Substitutions in a minibinder against an IrrE N-terminal-like domain-containing protein

The binder covers a mixed surface of loops, helices and a short stretch of strand, where prolines and aromatic rings lie among acidic side chains and histidines. The target is an IrrE N-terminal-like domain-containing protein from Pseudomonadota, possibly one domain of it. All structures and binding outcomes here are computed, and only experiments could confirm them.

Target sequence: MTAHRSKVRAFAWLGLFVCLAAAGLPAREARAENVPTPEEYVDHVGGDAHVLAPGELKLDGRQQVCGQRPTVIDSQLDDYGAAYPGFLILNPRLLSQVTTAVKQWIFAHECGHQFRGPDEEAADCFAVQRGRRMGWLDEQGLEEICTFITPSKGGSMHFSGAHRCEYMRKCYADPSVR

Starting minibinder, 70 residues: ETFESLKKELEDLIAEHSAMENPFANAGIATRQISSVKDRAEATPLTKEQKKELLALMFKLMKITMSPNI

The binder's second and third helices meet the target around Asn34, Pro36 and Glu40, and its C-terminal tail reaches target Trp105 and His109. Each mutant is made from and compared with the working design, the best so far, which is initially the starting sequence.

K63W, in the binder's third helix, scores far below the working design. Lys63 forms a salt bridge with target Asp78, whereas the tryptophan mutant cannot be placed reliably on the target. Loss of the charge pair is a plausible cause, though the bulky ring may also be hard to accommodate. Lys63 stays.

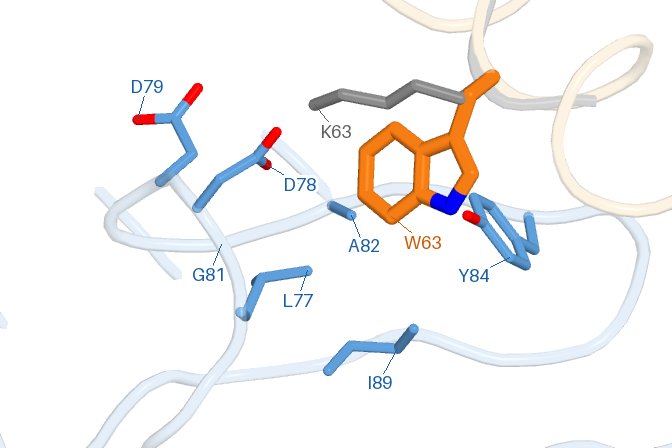
K63W laid onto the earlier pose near target Asp78 and Tyr84, with the old side chain gray, the new one orange and target residues blue. Only one of the repeated predictions is pictured each time, with dashes for its possible hydrogen bonds; the text counts only contacts that most of the models share.

F59N, a turn earlier on the same helix, is predicted to bind much more weakly. Phe59 rests against target Pro36, Glu40, Tyr41, His44 and Tyr84. The mutant has no dependable bound structure, but a small polar amide probably cannot replace the ring's broad packing surface. Phe59 is kept.

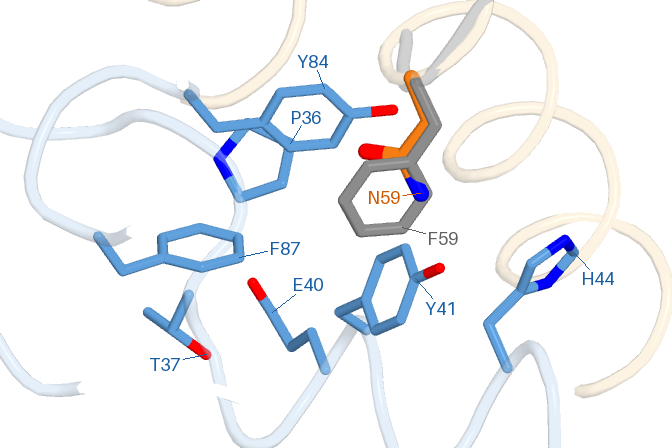
F59N superimposed on the earlier pose, among target Pro36, Tyr41, His44 and Tyr84.

F59Y scores below the working design and is set aside. Tyrosine keeps the packing partners of phenylalanine and adds hydrogen bonds to the backbone of target Thr37 and Tyr41. These contacts alone do not explain the decline. Burying a hydroxyl means stripping water from it, and the new bonds may not repay that cost.

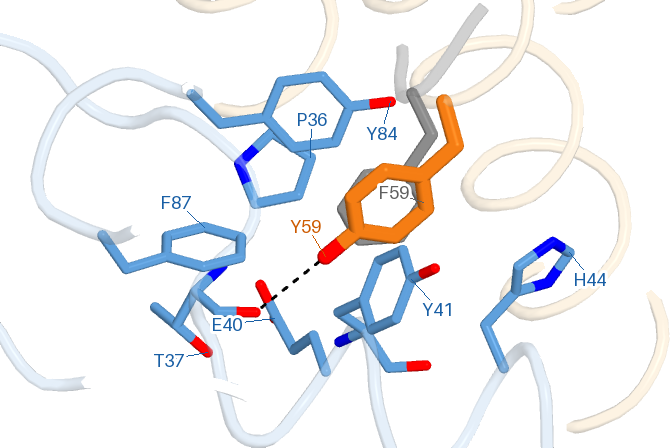
F59Y with target Pro36, Thr37, Tyr41 and Tyr84.

With K38E, in the binder's second helix, predicted binding is far weaker. Lys38 hydrogen-bonds to target Asn34, lies along Asn34, Val35 and Pro36, and forms a salt bridge with Glu40. The mutant's placement is uncertain. Reversing the charge likely turns attraction to target Glu40 into repulsion, and the lysine is retained.

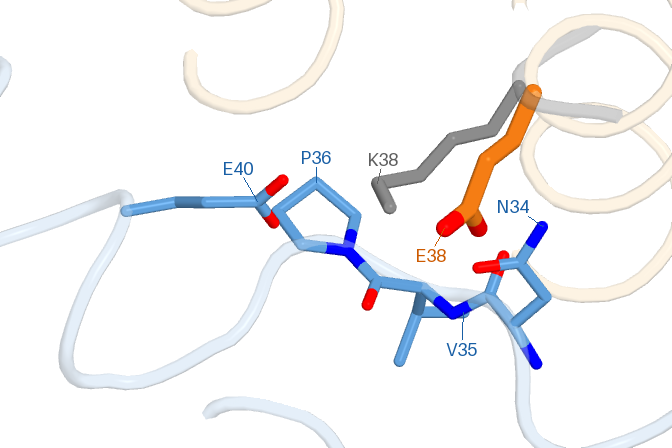
K38E overlaid on the earlier pose beside target Asn34, Val35, Pro36 and Glu40.

A25Y, near the start of the second helix, scores about level with the working design. Ala25 has no consistent target contact, while tyrosine reaches target Pro118. Elsewhere, binder Lys63 gains packing against target Tyr84, but binder Leu55, Pro68 and Ile70 lose it against target Glu40, Glu120 and Trp105, respectively. The gains and losses may cancel. Ala25 remains.

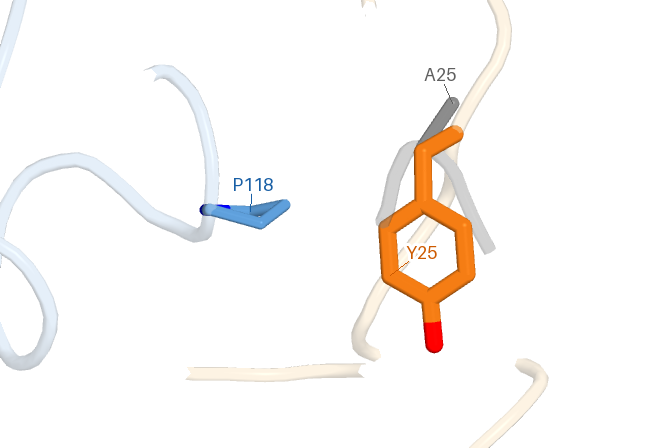
A25Y next to target Pro118.

F59Q falls far below the working design. The ring's packing around target Pro36, Tyr41 and Tyr84 gives way to a complex too uncertain to interpret. Glutamine is longer than asparagine yet fares similarly, which suggests that the site needs a flat, nonpolar face as well as reach. Phe59 stays.

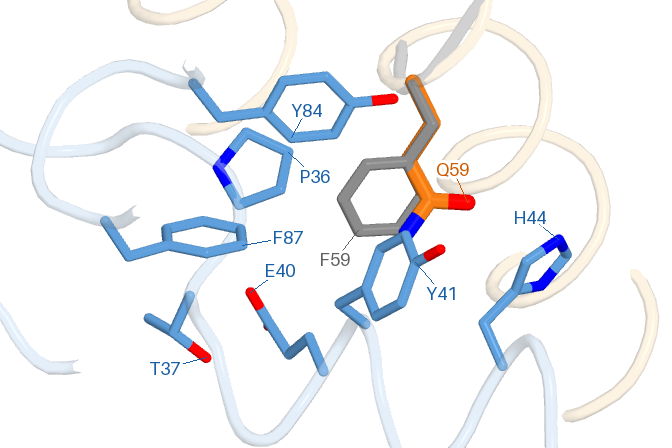
F59Q laid onto the earlier pose, with target Pro36, Glu40, Tyr41 and Tyr84.

F24S, in the second helix, is predicted to bind more tightly. Phe24 leans on target Pro118, whereas serine only grazes Pro118 and Met157. No added packing accounts for the gain. Perhaps a large hydrophobic group fits awkwardly against these target loops, and a small polar one lets the binder settle. This mutant becomes the working design.

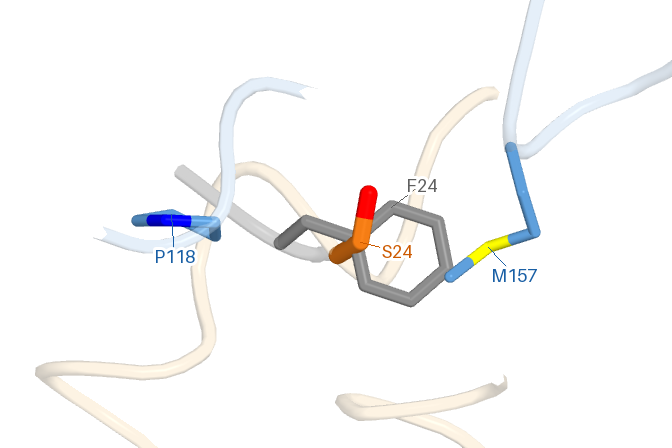
F24S with target Pro118 and Met157.

E21V, in the loop before the second helix, leaves predicted binding essentially unchanged. Glutamate and valine both merely brush target Ser156, so this position probably contributes little to the interface. Glu21 is kept.

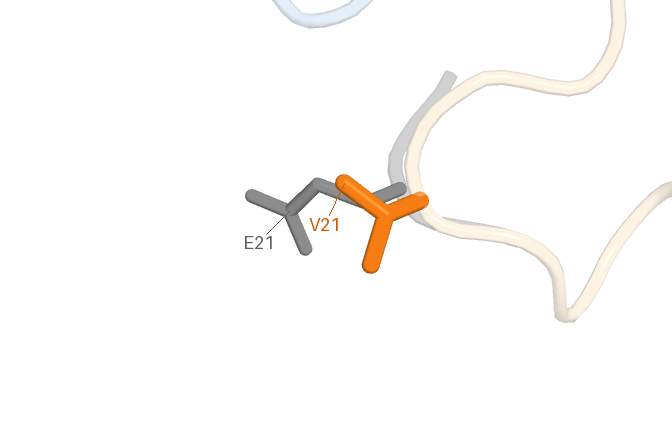
E21V, with no target residue close enough to be drawn.

S24Q scores about the same as the working design. Where serine makes only glancing contact, glutamine packs against target Met157, while binder Ala27 loses its contact with target Pro118. A longer side chain seems tolerable here when it is polar. Ser24 remains.

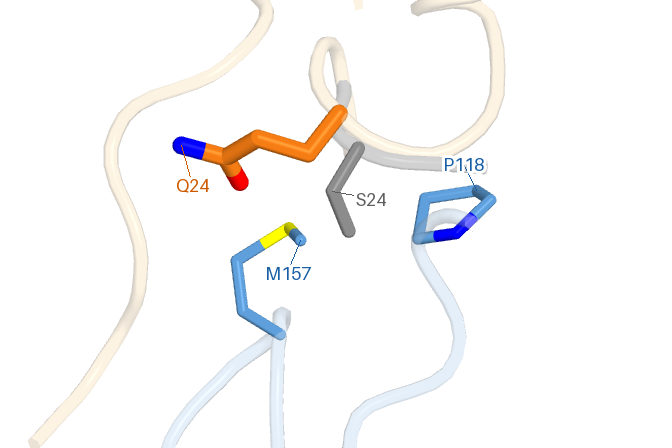
S24Q near target Pro118 and Met157.

S24L is predicted to bind far more weakly and is dropped. Leucine restores the packing on target Pro118 that serine largely avoids, and binder Met62 gains contact with target Pro85. The size of the decline is not evident from these contacts. Still, leucine and phenylalanine both press on Pro118 and both score below serine, suggesting that hydrophobic bulk suits position 24 poorly.

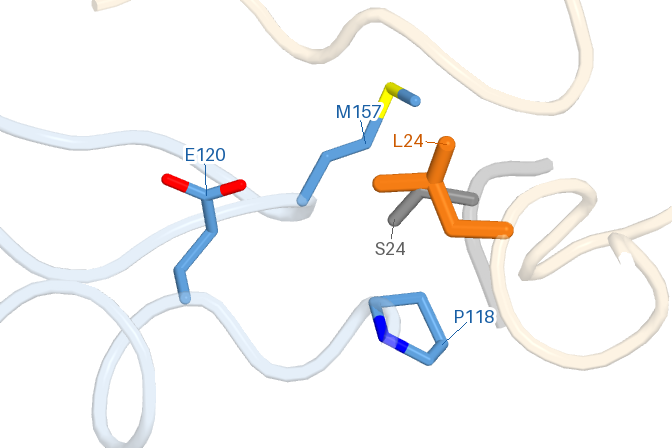
S24L with target Pro118, Glu120 and Met157.

K38I scores below the working design. Isoleucine preserves the packing along target Asn34, Val35 and Pro36 but loses the hydrogen bond to Asn34 and the salt bridge to Glu40. Binder Met66 gains contact with target Tyr84, and binder Glu42 no longer sits near the like charge of target Glu40, apparently without making up the loss. Together with K38E, this points to the value of lysine's charged tip. Lys38 stays.

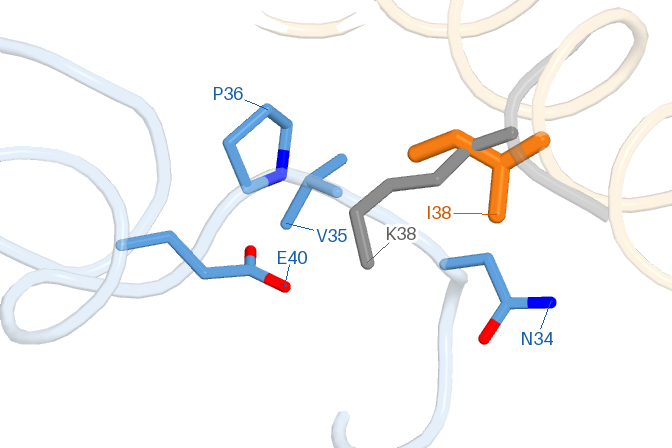
K38I alongside target Asn34, Val35, Pro36 and Glu40.

M66A, in the tail after the third helix, scores above the working design. Methionine lies against target Pro85, while alanine lies against Tyr84. Binder Ser67 gains a hydrogen bond to target His113, and binder Asn22 and Met62 gain packing on target Met157 and Pro85, respectively. Binder Ala27 leaves target Pro118, and the close approach of binder Glu42 to target Glu40 disappears. The smaller side chain may allow its neighbours to seat better. Ala66 is carried forward with Ser24.

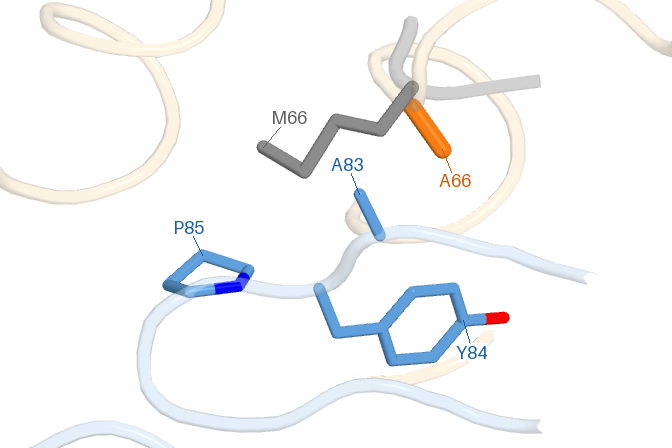
M66A beside target Ala83, Tyr84 and Pro85.

A66Y weakens predicted binding. Tyrosine shifts the contact from target Tyr84 back to Pro85, and much of the methionine arrangement returns. Binder Ser67 loses target His113, binder Asn22 loses target Met157, and binder Glu42 again nears target Glu40. Binder Ser24 and Ala27 now rest on target Pro118. This supports the idea that bulk at position 66 alters how the whole binder sits. Ala66 is retained.

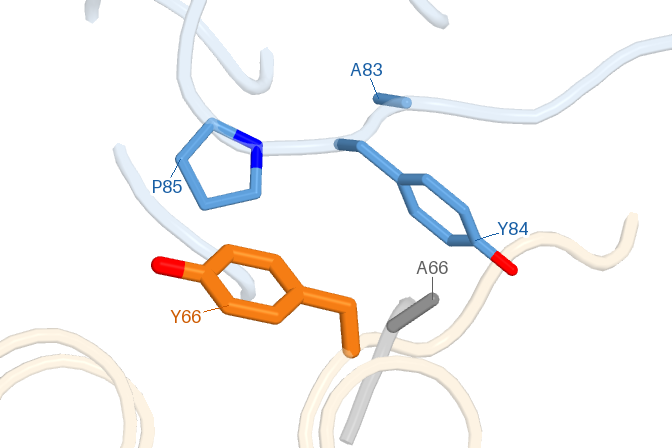
A66Y with target Ala83, Tyr84 and Pro85.

E42D, in the second helix, makes no appreciable difference to predicted binding. Both acids hydrogen-bond to target Asn34, so the shorter one seems adequate, although binder Ser35 loses its packing on target Glu33 and Asn34. Glu42 stays.

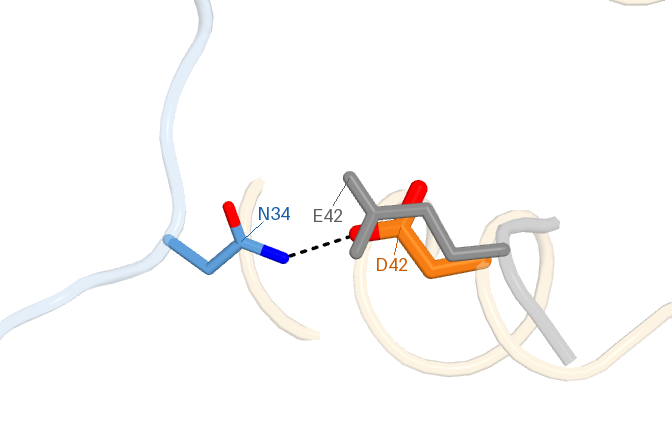
E42D next to target Asn34.

I70F, at the binder's C-terminus, scores on a par with the working design. Both residues make a backbone hydrogen bond to target Asp79 and pack against Trp105 and His109. The ring adds packing on target Asp79, Tyr80 and Ile106, and binder Ser35 gains a hydrogen bond to target Glu33. Why these additions bring no benefit is unclear. Ile70 is kept.

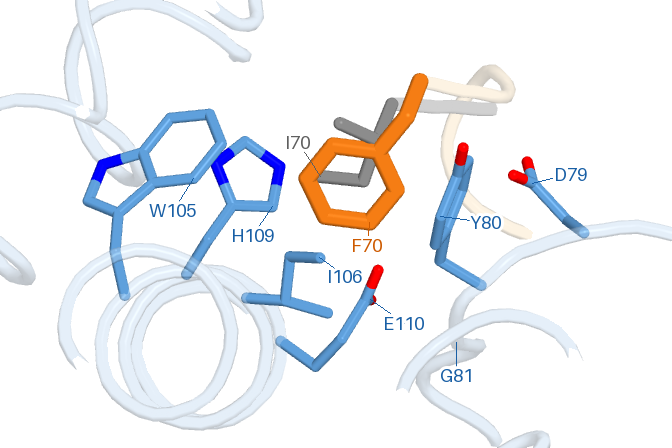
I70F among target Asp79, Tyr80, Trp105, Ile106 and His109.

The best design of the series carries F24S and M66A. It scores far above the starting sequence, and its interface is predicted with confidence.

Final sequence: ETFESLKKELEDLIAEHSAMENPSANAGIATRQISSVKDRAEATPLTKEQKKELLALMFKLMKITASPNI

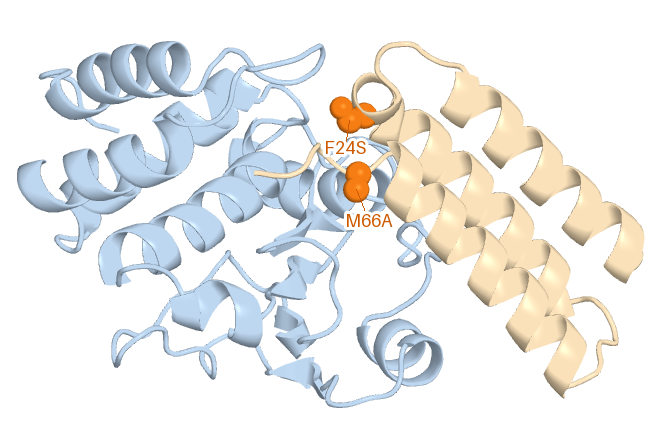
The final complex, with the target pale blue, the binder pale orange and the side chains that differ from the start, Ser24 and Ala66, as orange spheres.

Against this target, the predictions favor phenylalanine at binder position 59, facing target Pro36, Tyr41 and His44, and lysines at 38 and 63, paired with target Glu40 and Asp78. In the modelled complex, binder Ile34, Leu55, Met58 and Met62 complete a nonpolar cover over target Pro36, though their separate contributions are untested. Position 66 does best with the small alanine, accompanied by a hydrogen bond from binder Ser67 to target His113, and position 24 with a polar serine or glutamine. Positions 21, 25, 42 and 70 tolerate the alternatives tried. The predictions argue against polar groups at 59, even a tyrosine hydroxyl, against removing either lysine's charge, and against large hydrophobic or aromatic side chains at 24 and 66.